The binder covers a mixed surface on its target, a PRC-barrel domain protein from Clostridia: a strand available for backbone pairing, a neighbouring patch of hydrophobic side chains, and the target's N-terminal end. The starting design, an 85-residue minibinder, meets this surface with its first strand, a helix and its C-terminal tail. Every structure and outcome described here is computed, and none has been measured.

Target sequence: MYRLKDFLSKKVMYSNGKKVGTVTDLAVNFSERKIKGFAIRSTNIFGKKSKIALIEDVIYFDDDLIVDKVRDIRYLTFSSVKGMEVIDLQGNIIGIVEDLLFDGDFNMKGMIISPGILRKIKVGKGVLLINDIIIGDGNVLYYGKNNIRFSILRHSISGGHYYE

Starting binder: ENITYTLIKDDGKLTVYDTLGNTYRIEEDDEKKEFSVYDEDGELLLILTEDGPTYESETYINPVLAKYLLILQQYYMKHDDFFDF

The predicted pose of the binder on its target:
Amino acid sequence: MYRLKDFLSKKVMYSNGKKVGTVTDLAVNFSERKIKGFAIRSTNIFGKKSKIALIEDVIYFDDDLIVDKVRDIRYLTFSSVKGMEVIDLQGNIIGIVEDLLFDGDFNMKGMIISPGILRKIKVGKGVLLINDIIIGDGNVLYYGKNNIRFSILRHSISGGHYYE
Amino acid sequence: ENITYTLIKDDGKLTVYDTLGNTYRIEEDDEKKEFSVYDEDGELLLILTEDGPTYESETYINPVLAKYLLILQQYYMKHDDFFDF
């Protein structure tokens, strides 16, 4: 299981060792629930557009992302969704989009949400199942009935309080 | 009604609470890379590995909770900081 944070700032290289740039984003298709590729900031500074390495153009990845080509195409990026408010069916804001979970076959599995500025909600980050969301215009709709939130109990190193 | 599952790690112990009052205890085995999921009566419900479940009790467990726990186990295989929020 991966997230965008695992790929951010990875070096992108051709198989001959020639540097292409660094990973800056995911190219995404939410209707298919797939990661379609990586957005790359090129070392060639004359274009400010992100280049795209489609999944089919990736040879392999470890510390570096090895590709056979990059494309000058437009694609929906995860950064266009990151920071959106997540709204439930009652209209309550339940969090802010932070990250995306996907497997080794690049299938989306879940969305990580944070409480963001809503510090009154003393819950950890949440994980929403990808099948229970719709990406709207400026917000994310969550219509699932079940979710897991990570609540980290602050260890009382300095004699703090536990929250319920 | 909506069910919220809350995962808490306290003193190395993993516990899941739901909004219906159920409690689940998770034992992690870092060497075997396994999650063992118990109910509050101590009955083993699931053993989850990187290849999926290797044990499933005849006792009902919500399949949505099982999906969340499998995602967490598979993430934990790659990361030891999922709870470092």

Each round mutates the template, the best-ranked binder up to that point, and is compared with it. Mutations always refer to binder residues.

## Round 1: I3M

I3, in the binder's first strand, makes backbone hydrogen bonds with target K145 and N147. What does I3M do?

Prediction: The variant ranks worse and cannot be placed reliably on the target. Methionine has the same backbone groups, so the cost may lie in losing isoleucine's β-branched shape, which favors an extended strand.

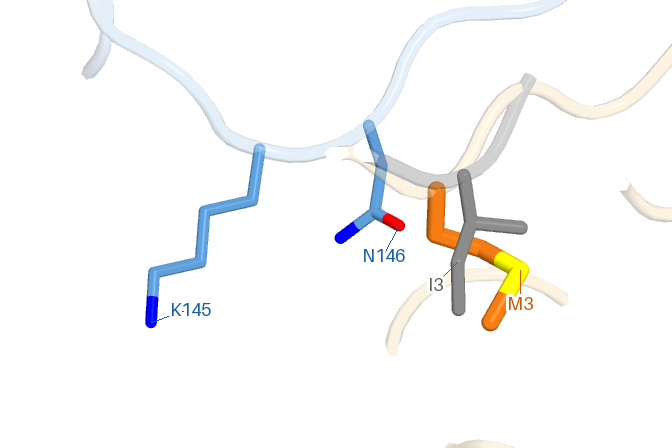
I3M beside target K145 and N146, with the old side chain gray, the new one orange and target residues blue. Throughout, dashed lines are the polar contacts of just the one model drawn; the text follows the consensus of the predictions, so the two can differ.

## Round 2: Y68K

Y68, in the helix, lies against target V127, L129, N146, N147 and I148, and hydrogen-bonds to the backbone of V127 and N146. How does Y68K fare?

Prediction: Binding is predicted to diminish, and no dependable binding mode emerges. A thin, charged lysine probably cannot replace a ring that covers hydrophobic surface while its hydroxyl reaches the backbone.

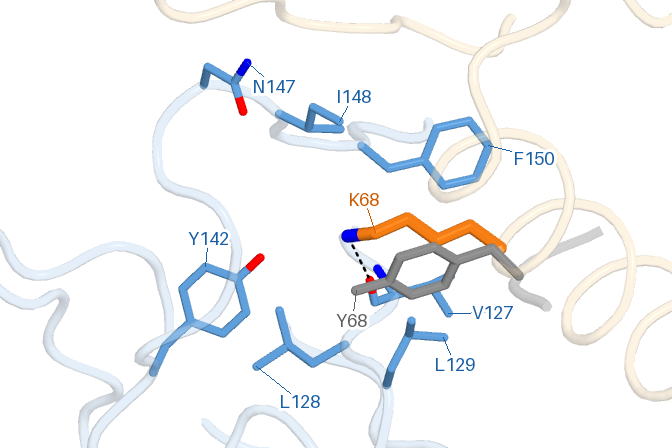
Y68K among target V127, L129, N147 and I148.

## Round 3: Y75R

Further along the helix, Y75 contacts target M1, R3 and L101, with a hydrogen bond to R3. What follows from Y75R?

Prediction: The mutation is predicted to be very harmful, leaving the binder's placement uncertain. It removes an aromatic ring and would put positive charge beside the target's R3, and both are plausible costs.

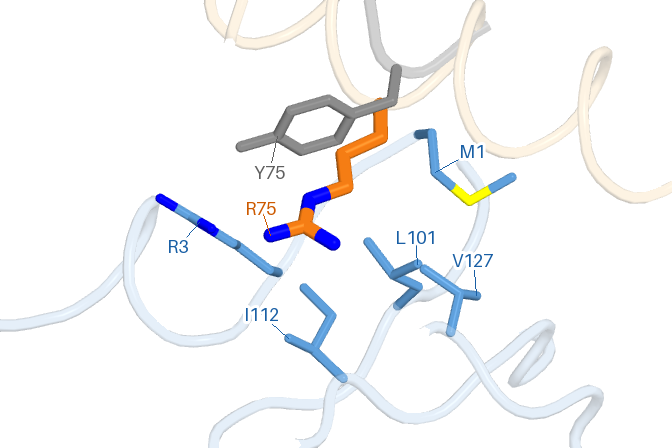
Y75R, overlaid on the earlier pose, near target M1, R3 and L101.

## Round 4: L65A

Helix residue L65 only grazes target I148. Does L65A matter?

Prediction: It is predicted to be deleterious, and the model settles on no clear arrangement. So light a contact hardly explains this; leucine may also support the binder's own fold.

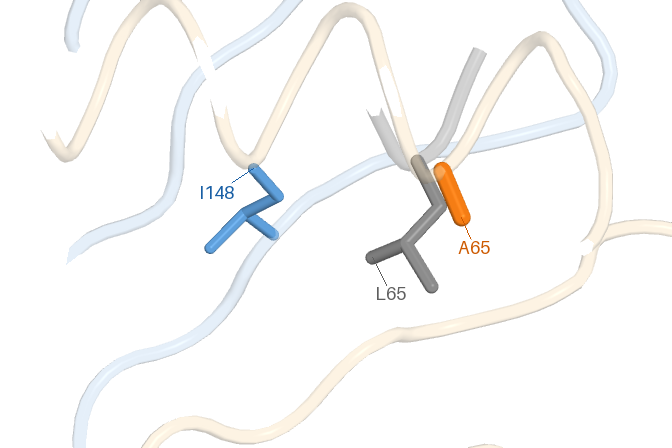
L65A next to target I148.

## Round 5: K67E/F85L

K67, in the helix, has no lasting contact with the target, while the terminal F85 rests against target K125, F150 and I152. What happens with K67E/F85L?

Prediction: The modelled interface improves greatly, and this variant becomes the template. E67 lies against target L129. L85 contacts target R3 and I112, and its backbone hydrogen-bonds to K125. Binder D10 loses its contact with target L153, and binder Y68 its bond to target V127. The smaller leucine may seat the tail better, but this round cannot divide the credit.

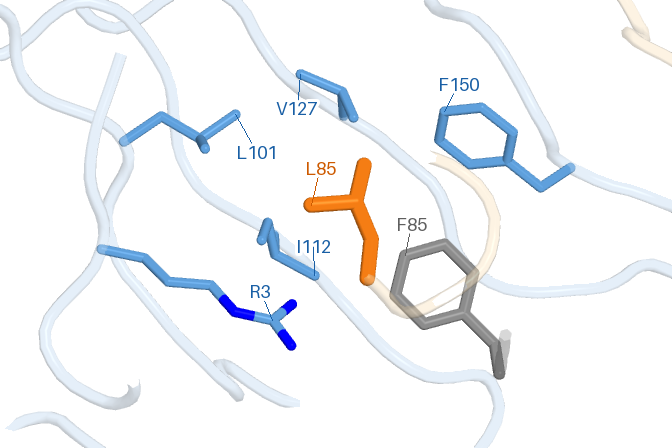
F85L, with the old binder overlaid on the new pose, near target R3, I112 and F150.

## Round 6: E1F/L69Y

The N-terminal E1 brushes target K145, and helix residue L69 brushes target I148. What comes of placing aromatic rings at both, with E1F/L69Y?

Prediction: The pair ranks far worse and yields no trustworthy complex. Losing a negative charge near the target lysine or crowding the helix could be responsible, but the two are not separated.

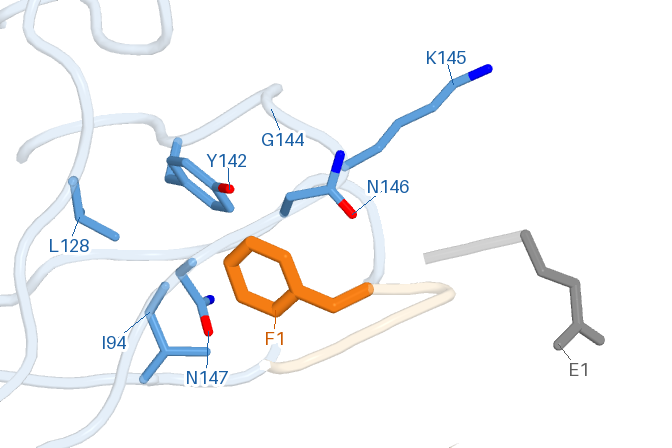
E1F, overlaid on the earlier pose, near target Y142, K145 and N146.

## Round 7: E67A

E67 lies against target L129. What is the effect of shortening it with E67A?

Prediction: The modelled interface deteriorates sharply. Alanine hardly reaches L129, although binder Y68 regains its bond to the target V127 backbone. Glutamate therefore matters in this template. Since lysine is also long but made no lasting contact, charge may count along with reach.

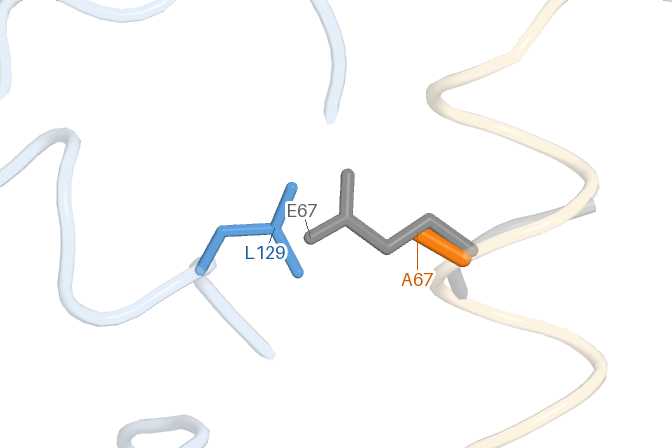
E67A beside target L129.

## Round 8: I3L/V64L

In this template, I3 pairs through its backbone with target K145, and helix residue V64 contacts target N146. How does I3L/V64L compare?

Prediction: It ranks worse. Both leucines contact target I148, and the backbone of L3 now pairs with target R149. Binder D81 gains a salt bridge with target R3, while binder L85 loses touch with it. Both mutations remove β-branching, but the contacts do not single out a cause.

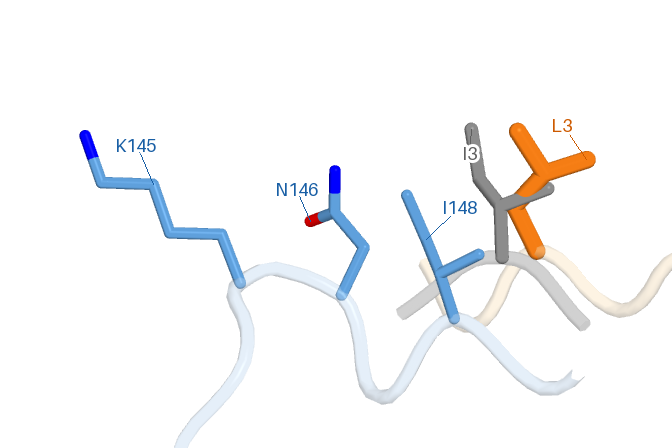
I3L near target K145, N146 and I148.

## Round 9: L85F

L85 contacts target R3 and I112, with a backbone hydrogen bond to K125. What happens when L85F restores the starting residue?

Prediction: The reversal is predicted to diminish binding. F85 lies along target K125, F150, S151 and I152, without leucine's backbone bond, and binder D81 forms a salt bridge with target R3. The ring seems to seat the tail less well. Together with round 7, this suggests that both mutations from round 5 contribute.

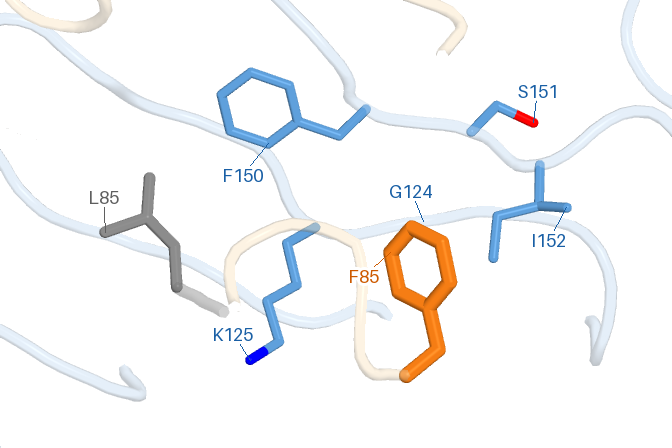
L85F, with the old binder overlaid on the new pose, near target K125, F150 and I152.

## Round 10: L85R

Starting again from L85, which touches target R3 and I112 and bonds to K125, how does the charged replacement L85R do?

Prediction: It is predicted to be harmful. R85 contacts only target K125 and lacks the backbone bond. Binder F82 picks up target I112 and V127, and binder D81 pairs with target R3, without making up the loss. Arginine is probably a poor match for a site that is partly hydrophobic and already flanked by positive charges.

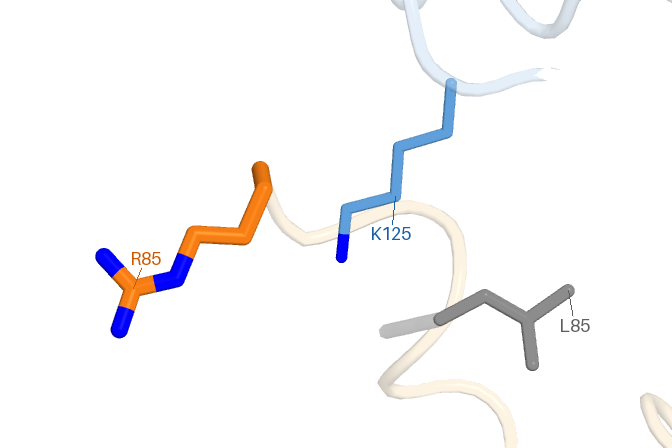
L85R, with the old binder overlaid on the new pose, beside target K125.

## Round 11: I8T

I8, in the first strand, makes only glancing contact with target S151 and L153. What does I8T bring?

Prediction: The mutation is predicted to be beneficial and joins the template. T8 sits against target S151. Threonine keeps the β-branching that suits a strand, while its smaller, more polar side chain may be a better neighbour for serine.

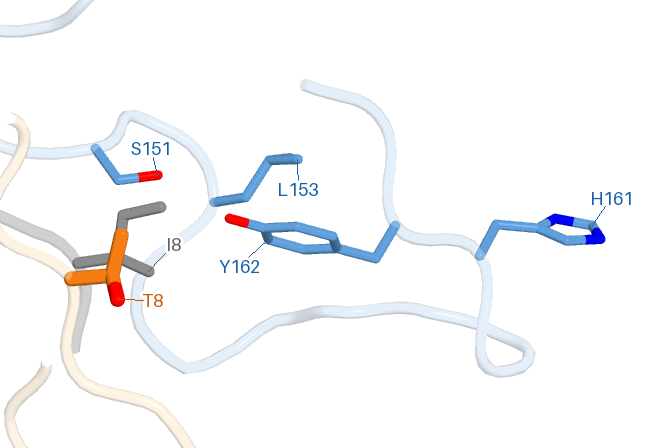
I8T near target S151 and L153.

## Round 12: I3L/L85Y

I3 now pairs with the backbone of target K145 and N147. L85 contacts target I112 and F150 and bonds to K125. What is the result of I3L/L85Y?

Prediction: The variant ranks much worse, and the binder changes position. L3 contacts target I148 and pairs with R149, while Y85 lies by target G124 and K125. Binder D81 gains a salt bridge with target R3, but binder Y68 and Q74 lose hydrogen bonds to the backbone of target L129 and M1, respectively. A ring at position 85 may again misplace the tail, though I3L could share the blame.

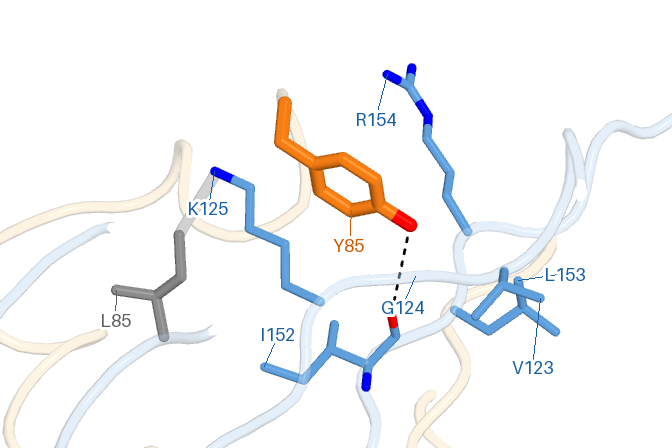
L85Y, with the old binder overlaid on the new pose, near target G124 and K125.

## Round 13: E1M/T6I

E1 skims target K145, and strand residue T6 contacts target S151. How does the more hydrophobic pair E1M/T6I fare?

Prediction: The modelled interface deteriorates. The new methionine still only skims K145, while I6 keeps S151 and adds target I157, Y162 and Y163. Binder D10, Y68 and D84 also gain contacts, with target R154, Y142 and R3 respectively. These gains leave the decline unexplained, and show that touching more of the target need not help.

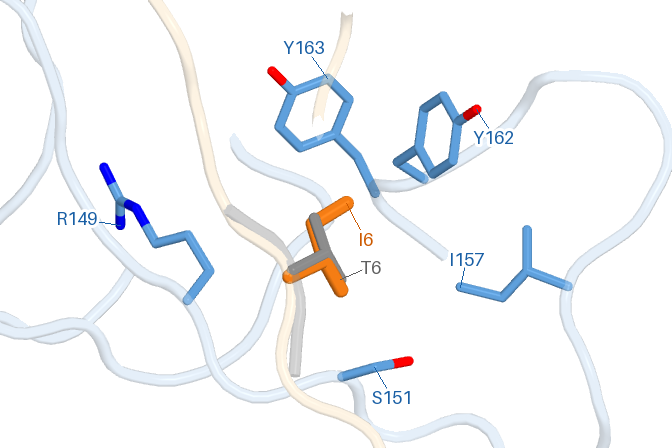
T6I among target S151, I157, Y162 and Y163.

## Round 14: Y17K/Q73M

Neither Y17, in the second strand, nor Q73, in the helix, keeps contact with the target. What does Y17K/Q73M change?

Prediction: The pair is predicted to be neutral, and the template stays as it is. Neither new side chain engages the target, which probably explains the tolerance, although binder Q74 loses its backbone bond with target M1.

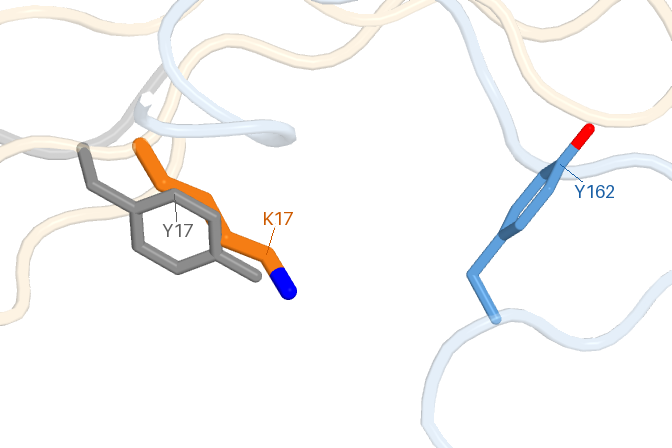
Y17K shown with target Y162.

## Round 15: F83E

F83, in the tail, rests against target F150. What follows from F83E?

Prediction: The variant ranks worse. E83 holds no contact with the target, though binder D84 gains a backbone hydrogen bond to target R3. The likely cost is trading contact between aromatic rings for a carboxylate that prefers water.

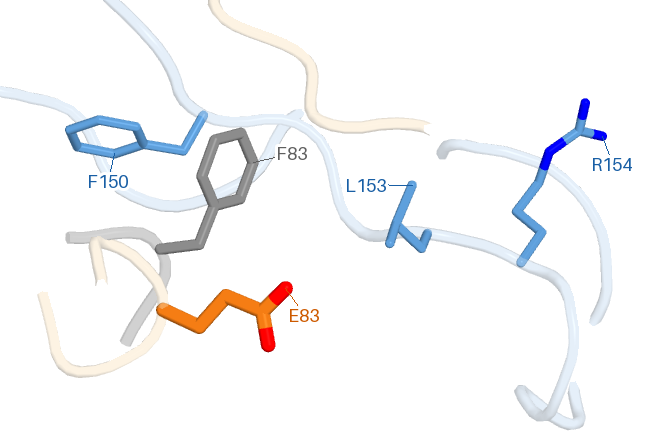
F83E near target F150, L153 and R154.

## Round 16: L7I/L72M

Strand residue L7 contacts target I148 and F150 and pairs with the backbone of R149 and S151. Helix residue L72 also touches target F150. What does L7I/L72M do?

Prediction: The pair is predicted to boost binding and is carried into the template. Both I7 and M72 contact target F150 and I152, and the binder's strand slides about two residues along its partner. I7 now pairs with target S151 and L153, binder Y5 trades target N147 for S151, and binder I3 trades target K145 and N147 for R149.

The pairing thus moves from the target's loop onto its strand. Isoleucine's strand preference and methionine's flexibility may favor this alignment, but neither is tested alone.

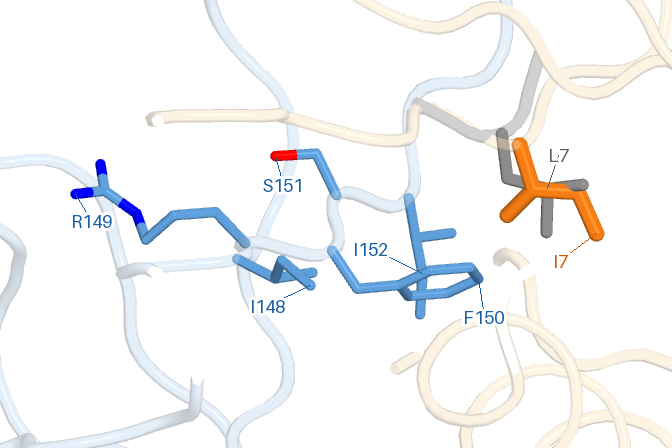
L7I beside target I148, R149, F150, S151 and I152.

## Round 17: I3Y

I3 now makes its backbone pairing with target R149. How does the larger side chain of I3Y fare?

Prediction: It is predicted to be deleterious. Y3 lies against target N147 and R149 and hydrogen-bonds to the backbone of I94, but no longer pairs with R149. Binder Y68 gains target I148, while binder M72 loses target I152 and binder F83 loses target R154. Like methionine and leucine, tyrosine lacks β-branching, which may be what this position needs.

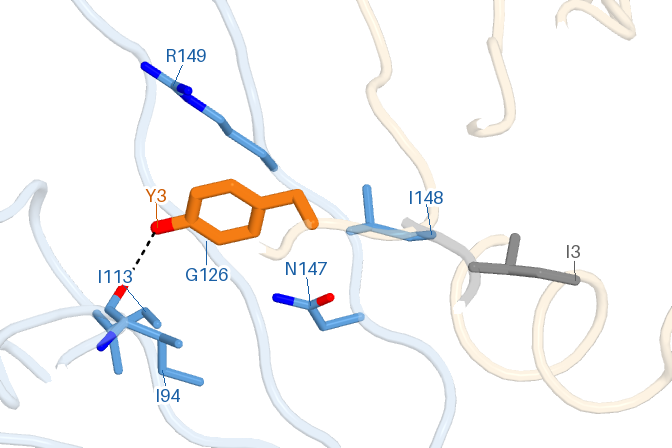
I3Y, with the old binder overlaid on the new pose, near target I94, N147 and R149.

## Round 18: L65F/L85Q

L65 now contacts target F150, while L85 touches target R3 and I152 and bonds to K125. What is the effect of L65F/L85Q?

Prediction: The modelled interface deteriorates markedly. F65 still meets F150, but Q85 gives up leucine's contacts and only grazes target R154. New contacts from binder I3, T6 and N62, to target N147, L153 and I148 respectively, do not compensate. Losing the tail's anchor is a likely cause, though crowding by F65 cannot be excluded.

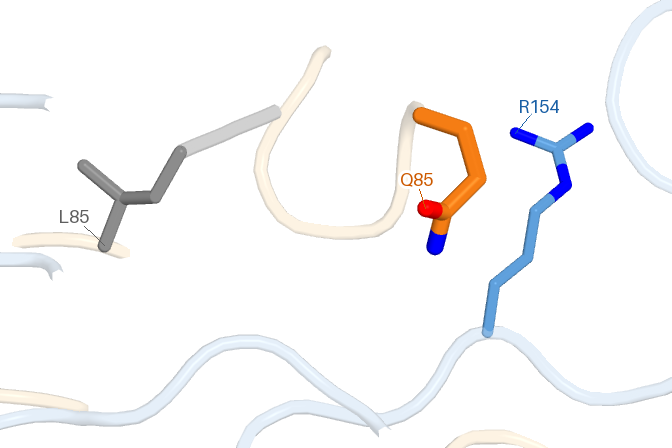
L85Q, with the old binder overlaid on the new pose, near target R154.

## What the predictions favor

The best design overall comes from round 16 and carries L7I/I8T/K67E/L72M/F85L. It ranks far better than the start, and its interface is modelled with confidence.

Final binder: ENITYTITKDDGKLTVYDTLGNTYRIEEDDEKKEFSVYDEDGELLLILTEDGPTYESETYINPVLAEYLLIMQQYYMKHDDFFDL

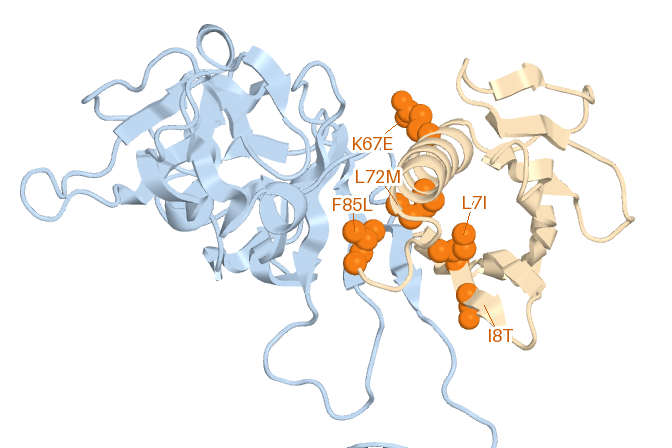
The final complex, with the target pale blue, the binder pale orange and side chains that differ from the start as orange spheres.

The predictions favor a binder strand whose positions 3, 5 and 7 pair with the backbone of target R149, S151 and L153. Isoleucine is preferred at position 3, and the smaller, polar threonine at position 8. Target F150 and I152 form the hydrophobic centre, covered by binder Y5, I7, L65, Y68, L69, M72, F82 and F83.

On the helix, they favor glutamate at 67 against target L129, tyrosine at 68 by target V127, and tyrosine at 75 against target M1, R3 and L101. Binder K78 and H79 add hydrogen bonds to target Y2 and D6, though neither is varied here. In the tail, position 83 does better with an aromatic ring, and 85 with a leucine whose backbone bonds to target K125.

The changes to avoid are charged replacements for the rings at 68, 75 and 83, alanine at 65 or 67, loss of β-branching at 3, and aromatic or polar side chains at 85.